Biochemist: The target is a dehydratase from Pseudomonadota: MNTIKEFKFKVGDAIPEFRAPPLTRLTLALYCGASGDYNPIHVDSDYARNVAGLDDVIGPGMLTMAYLGRLLTNWVPQQSLLEFQTRLLAPSRPGDCIVCTGRITAIEEGSPRIIRLELQAENQDGKKLAIGAAVVGI

The starting minibinder is: MRAYVEDADGDVIELTYDPDTNTWRFRRLDPAEAEEAVALIRRSGVRLPGGLRIVVLDADPADRARFTPNAPFFFSALRGFDPALAD

This is the structural model for those sequences.
Amino acid sequence: MNTIKEFKFKVGDAIPEFRAPPLTRLTLALYCGASGDYNPIHVDSDYARNVAGLDDVIGPGMLTMAYLGRLLTNWVPQQSLLEFQTRLLAPSRPGDCIVCTGRITAIEEGSPRIIRLELQAENQDGKKLAIGAAVVGI
Amino acid sequence: MRAYVEDADGDVIELTYDPDTNTWRFRRLDPAEAEEAVALIRRSGVRLPGGLRIVVLDADPADRARFTPNAPFFFSALRGFDPALAD
Repeated sequence: MNTIKEFKFKVGDAIPEFRAPPLTRLTLALYCGASGDYNPIHVDSDYARNVAGLDDVIGPGMLTMAYLGRLLTNWVPQQSLLEFQTRLLAPSRPGDCIVCTGRITAIEEGSPRIIRLELQAENQDGKKLAIGAAVVGI
Repeated sequence: MRAYVEDADGDVIELTYDPDTNTWRFRRLDPAEAEEAVALIRRSGVRLPGGLRIVVLDADPADRARFTPNAPFFFSALRGFDPALAD
């Protein structure tokens, strides 16, 4: 990771993937505490089922975006991330193993060099939870 | 709908949400934009956990509730948040 400047890459290359651990109710509780997102559909099964009409609690979409953020910051320093966007497609569920991947779509030489990526997050069954894009300057 | 967020280290970002596409966007501000955003934050912003300040623009009250909880998570996620070992 600390050798990104020395690594040669081209359009179409994949960056190293990020595999999140299985999503647990503990992870959801820690997310709520760290983020200030106290929506009960993420932590309270009775509320999720009886008030929100869900089968159980769901993972917040922003947690999926955070895993895509980890994908990027595992590759480049946070300060190199200029733009990052995520379209949220489906919620995660307890037990999901989320895999994040990214591919280089454009390289613009200059100072800084601009790298554009497309991103996706899927669960263990191949269901797309999110798609995104990023712009990195190195 | 959009917000400006400043962290404790002085990093300033623009955070936007488009409900039509369910899309969140982070953009790091250049120095001139950052100056303007900080002025708005100082005048109209609110504090969030973790030393963050946010001002939400172009939003009704329901949309503000959507922005406010999520902004600290953006900064935590970018700093390598580990849900099992929250810092």

Structural biologist: All structures and binding outcomes here are computed predictions, with no measurements behind them.

Biochemist: Is D82E bad news for binding?

Structural biologist: No, the prediction is neutral, so we keep the starting design. Asp82, in the binder's third helix, only grazes target Arg70, and glutamate finds no steady partner.

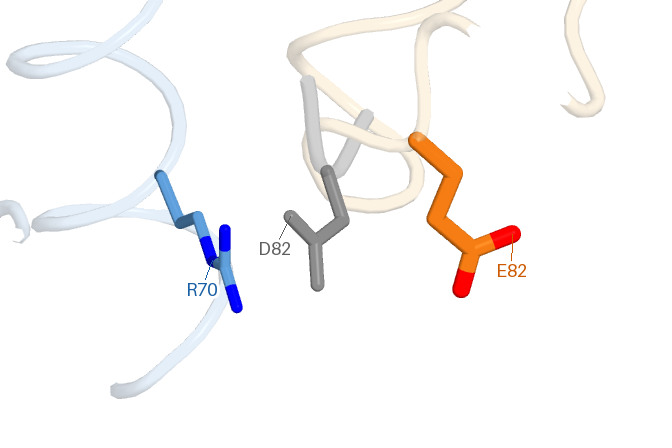
D82E near target Arg70, with the old side chain gray, the new one orange and target residues blue. Here and below, any dashes link polar atoms that lie close in one sampled model; only those that persist from model to model count as bonds in the text.

Biochemist: What's the likely effect of P69Q?

Structural biologist: A predicted gain in binding, making this the working design. In the binder's second helix, Pro69 brushes target Ser35, Gly36 and Asp37, and glutamine is similarly peripheral. Those contacts don't explain the gain.

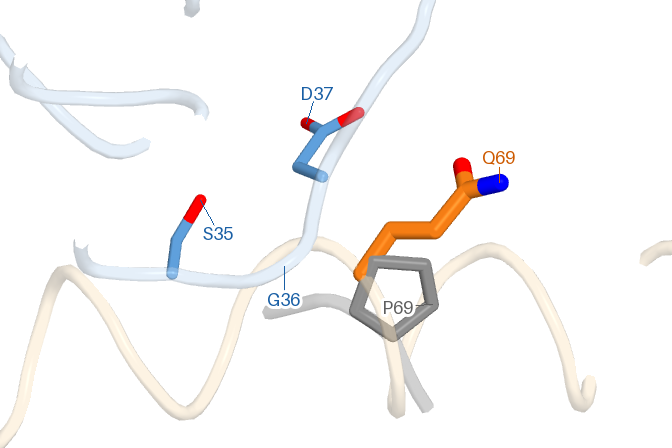
P69Q beside target Ser35, Gly36 and Asp37.

Biochemist: Should F26Q go into affinity maturation?

Structural biologist: No, it's predicted to undermine binding. Phe26, on the binder's third strand, rests against target Leu81, Glu83 and Phe84. Glutamine keeps the backbone hydrogen bond and packing with Phe84 but loses the rest, suggesting that strand pairing needs side-chain support.

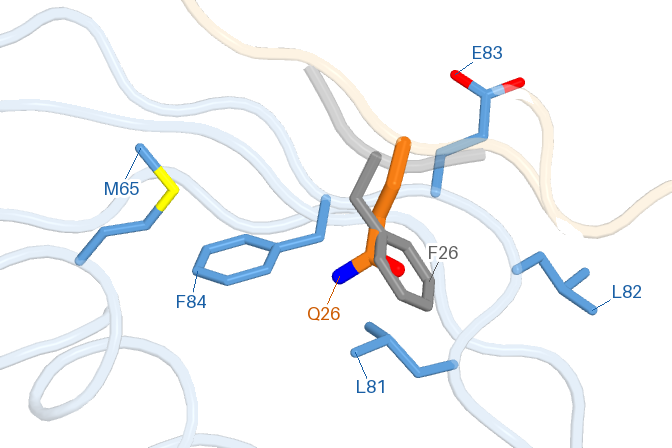
F26Q with target Leu81, Glu83 and Phe84.

Biochemist: Is the R28N/F73R variant going to bind worse?

Structural biologist: Yes, worse in the model. Binder Asn28 keeps arginine's hydrogen bonds but loses its packing against target Gln79 and Leu82. Binder Arg73 forms a salt bridge with target Asp37 while giving up phenylalanine's contacts with Leu63 and Ala66. Either loss could be responsible.

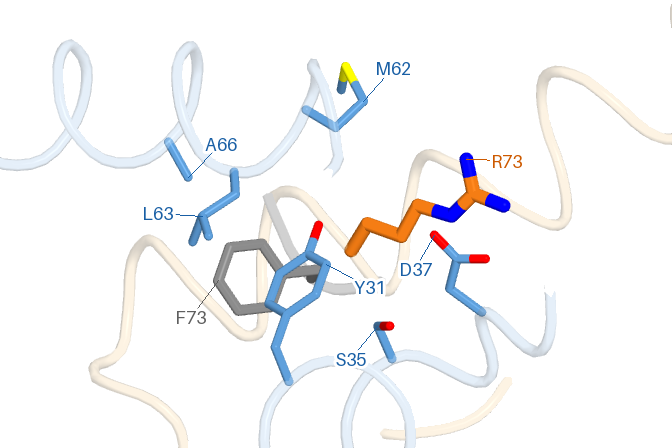
F73R among target Tyr31, Asp37, Leu63 and Ala66.

Biochemist: How is F26L expected to compare with the working design?

Structural biologist: Predicted binding is impaired. Leucine keeps the backbone bond to target Phe84 but none of the ring's packing, so being hydrophobic apparently isn't enough.

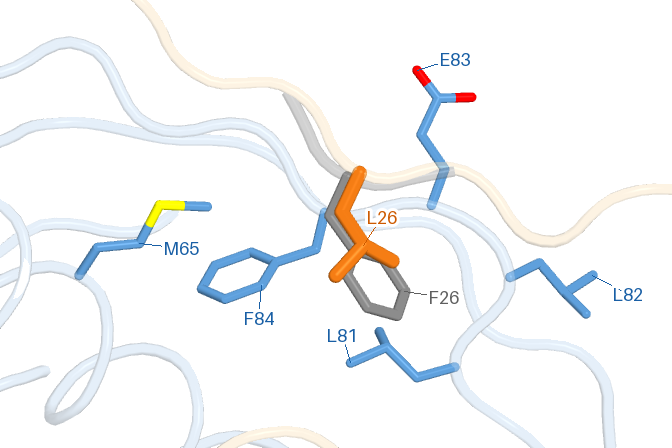
F26L with target Leu81, Glu83 and Phe84.

Biochemist: Is F26Y/P49A bad news?

Structural biologist: No, predicted binding is about level, and the working design stays. Binder Tyr26 preserves ring contacts with target Leu81 and Phe84 and adds a hydrogen bond to Gln78. Binder position 49 has no lasting target contact either way.

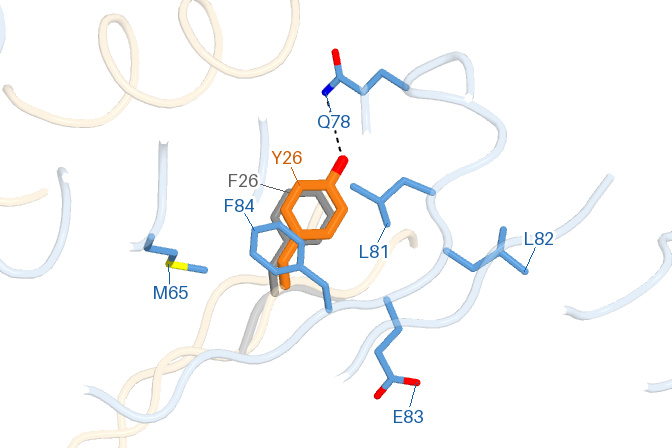
F26Y with target Gln78, Leu81 and Phe84.

Biochemist: What's F26K likely to do?

Structural biologist: Cause a large loss in predicted binding. Lysine retains only the backbone bond to target Phe84, the binder shifts, and its Phe73 leaves target Leu63 and Ala66. A flexible, charged chain probably suits this spot poorly compared with a flat ring.

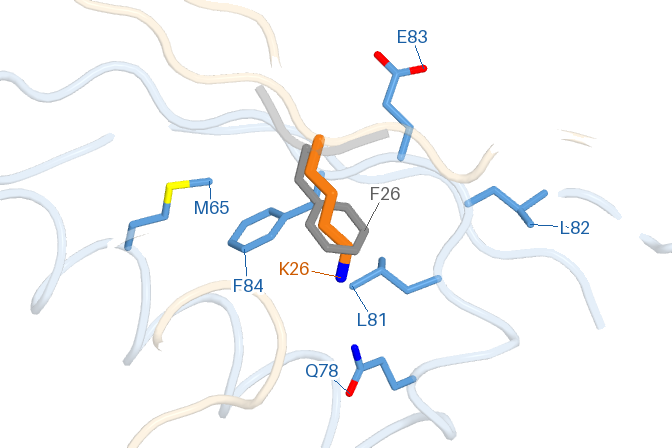
F26K with target Met65, Leu81 and Phe84.

Biochemist: Should N22D/D87R go forward?

Structural biologist: It's optional, with predicted binding unaffected, so the working design stands. Binder Asp22 keeps the backbone pairing with target Leu88, but packing replaces asparagine's additional hydrogen bond. Binder residue 87 has no steady contact before or after.

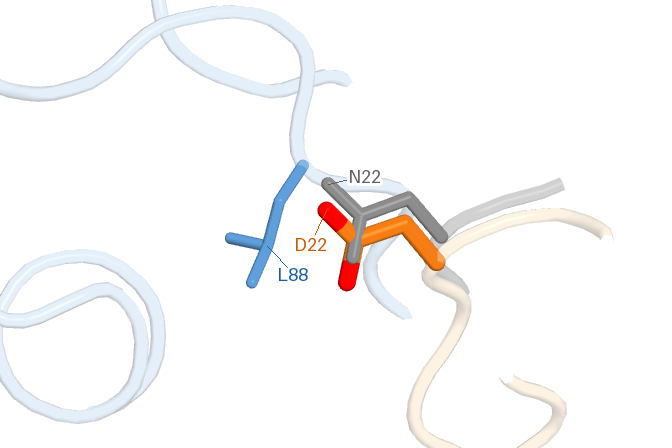
N22D beside target Leu88.

Biochemist: Will F74Q/D87R bind worse?

Structural biologist: Yes, that's the prediction. Binder Phe74 lies against target Met62, Met65 and Phe84, whereas glutamine reaches only Met62. Binder Arg87 just skims target Leu30. Since D87R was tolerated in the previous variant, lost hydrophobic packing is the likelier cause.

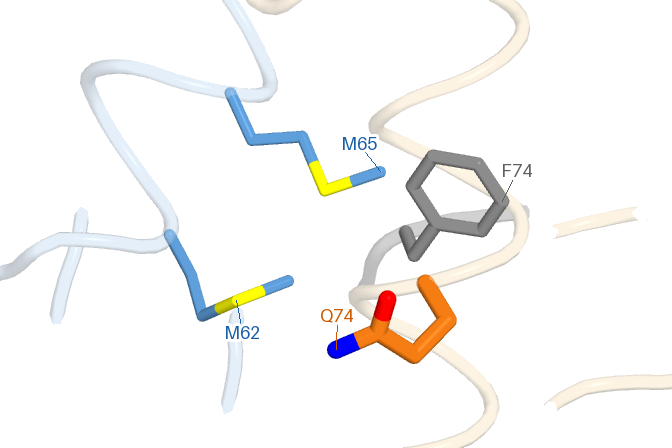
F74Q near target Met62 and Met65, with the old binder laid onto the new pose.

Biochemist: Give me the expected outcome for D9Q/F26M/R28G/F74Y.

Structural biologist: Severely impaired binding is expected. Binder Met26 loses the ring's contacts with target Leu81 and Glu83. Binder Gly28 stays paired with target Leu82 but lacks arginine's hydrogen bonds to the Gln78 and Leu81 backbone. Binder Tyr74 holds only target Met62, and position 9 loses a faint contact with target Gln79. The blame can't be apportioned.

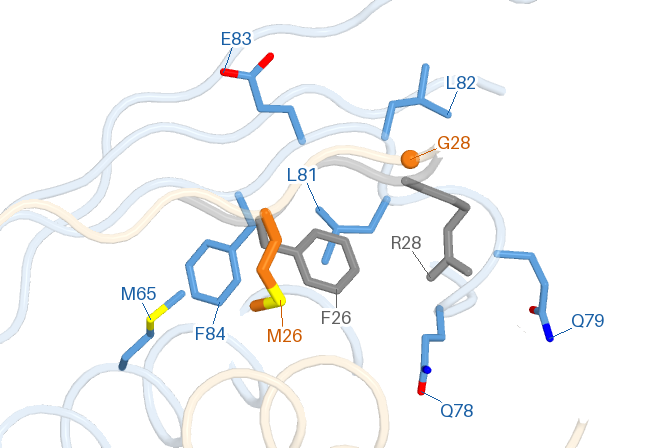
F26M/R28G with target Gln78, Leu81, Leu82 and Phe84.

Biochemist: Frankly, is D11N/F26W/L78H/A84R bad for binding?

Structural biologist: No, it's neutral in the model, and isn't carried forward. Binder Trp26 covers target Leu81 through Phe84, consistent with a preference for aromatic rings. Binder His78 trades leucine's packing against target Gly69 for a light touch on Gln78, while the other two mutations remove only marginal contacts.

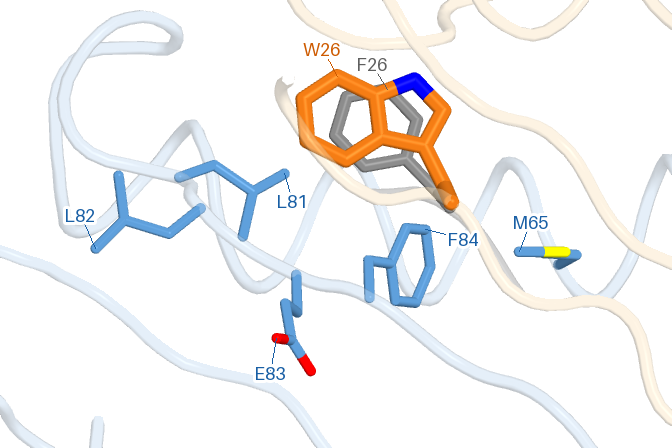
F26W with target Leu81, Leu82, Glu83 and Phe84.

Biochemist: What's the likely effect of A77L?

Structural biologist: No real change in predicted binding, so alanine stays. Both side chains meet target Ala66, and the extra bulk finds no new partner.

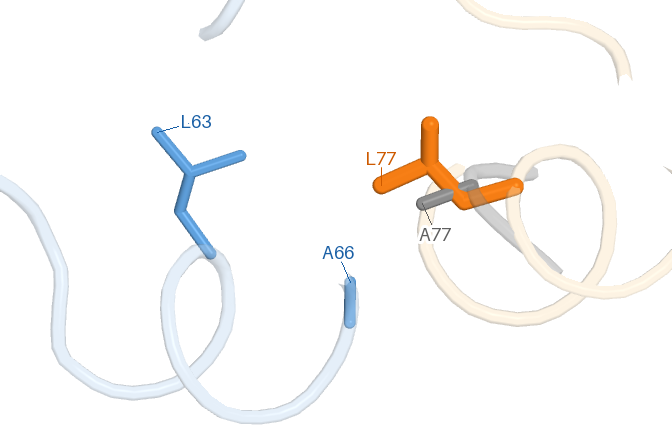
A77L near target Leu63 and Ala66.

Biochemist: Should N70L/P72R go into affinity maturation?

Structural biologist: Yes, it's predicted to boost binding, and both mutations join the working design. Binder Leu70 meets target Met62 as asparagine did, perhaps a better match for that nonpolar side chain. Where binder Pro72 grazed target Ser35, arginine hydrogen-bonds to the backbone of Ala34. This variant doesn't separate their effects.

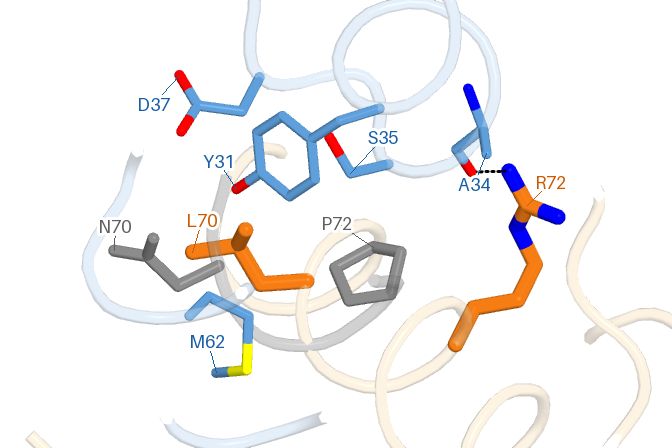
N70L/P72R with target Ala34, Ser35 and Met62.

Biochemist: Is N22D/D82L/A86L/D87R going to bind worse?

Structural biologist: No, it's predicted to bind better and becomes the working design. In the binder's third helix, Ala86 had no steady contact, but leucine settles against target Thr27, Leu30 and Tyr31. Binder Asp22 still pairs with target Leu88, binder Arg87 brushes target Pro21 and Arg70, and binder Leu82 has no stable partner. The new hydrophobic patch is a plausible cause, though A86L isn't isolated.

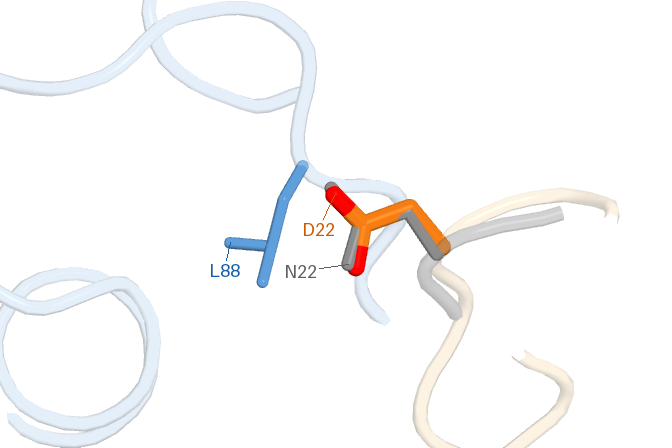
N22D beside target Leu88.

Biochemist: How should V56P/F73V compare with the working design?

Structural biologist: Modelled binding is impaired. Binder Phe73 spans target Tyr31, Ala34, Ser35, Met62, Leu63 and Ala66, while the smaller valine reaches only Asp37 and Met62. Binder position 56 stays off the interface, although proline could also disturb its strand.

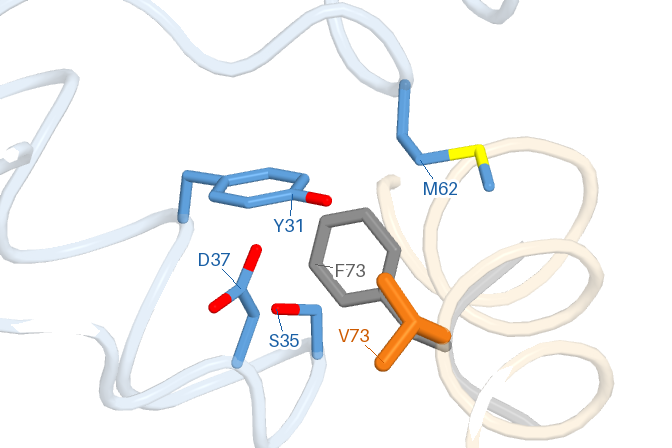
F73V near target Tyr31, Ser35, Asp37 and Met62, with the old binder laid onto the new pose.

Biochemist: Does D9S/R25E spell trouble?

Structural biologist: No, predicted binding holds about steady, and the working design stays. Binder Glu25 hydrogen-bonds to target Gln85 as arginine did, and that neutral amide can partner either charge. Binder Ser9 loses aspartate's hydrogen bond to target Gln79, with no evident net cost.

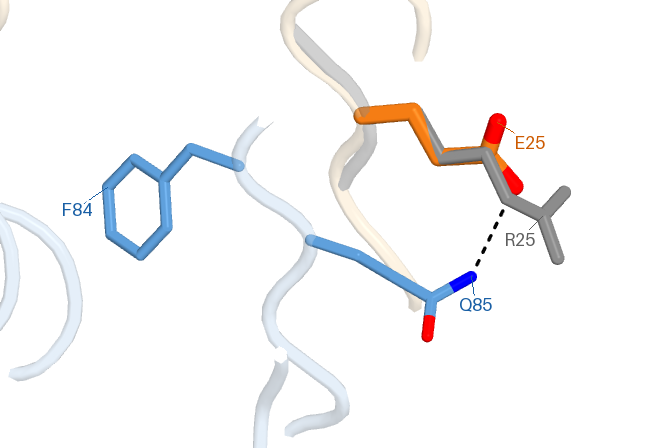
R25E near target Phe84 and Gln85.

Biochemist: What's the likely effect of R72P?

Structural biologist: A loss in predicted binding, so arginine stays. In the working design, Arg72 hydrogen-bonds to the backbone of target Ala34 and Ser35, at the end of a helix. Proline can't donate such bonds and makes no steady contact. This reversal suggests that arginine contributes in its own right.

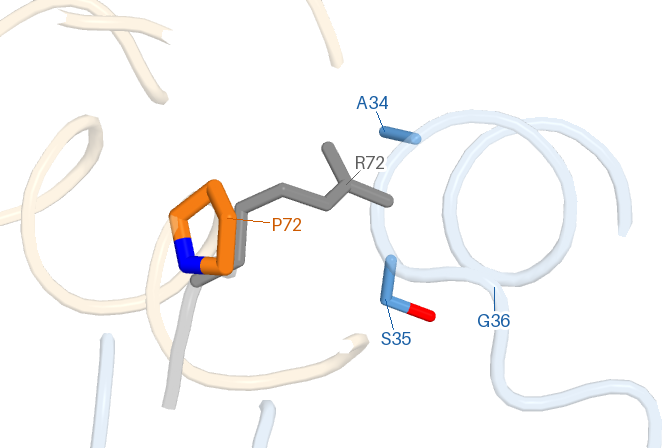
R72P beside target Ala34, Ser35 and Gly36.

Biochemist: Which design comes out best overall?

Structural biologist: The one carrying N22D/P69Q/N70L/P72R/D82L/A86L/D87R, with a confidently modelled interface and far better predicted binding than the start: MRAYVEDADGDVIELTYDPDTDTWRFRRLDPAEAEEAVALIRRSGVRLPGGLRIVVLDADPADRARFTQLARFFFSALRGFLPALLR

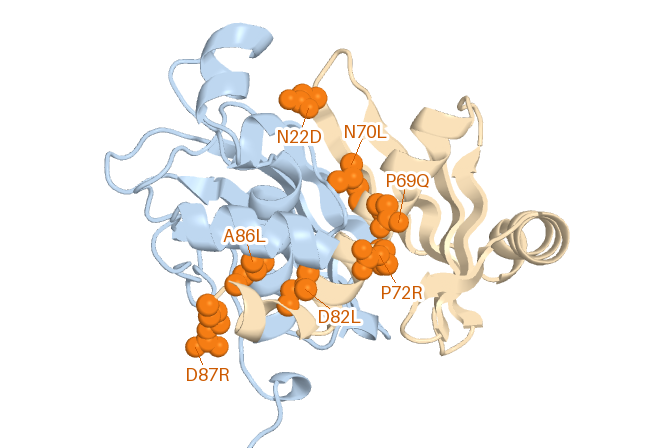
The final complex, with the target pale blue, the binder pale orange and side chains that differ from the start as orange spheres.

Biochemist: So what does this target want from a binder?

Structural biologist: The predictions favor a strand whose residues 22, 24, 26 and 28 pair with the backbone of target Leu88, Thr86, Phe84 and Leu82. Binder position 26 prefers an aromatic ring: glutamine, leucine and especially lysine fare worse. The best design also keeps Trp24 against target Met62 and Met65, and Arg28 bonded to the target backbone, though neither is varied alone.

On the binder's helices, they favor phenylalanines at 73 and 74 over the hydrophobic surface around target Met62, arginine at 72 reaching the backbone of target Ala34 and Ser35, and probably leucine at 86 against target Leu30 and Tyr31. Glutamine is preferred to proline at binder position 69, for unclear reasons. Avoid proline at 72 and, judging from combined mutations, smaller or more polar replacements at 73 and 74.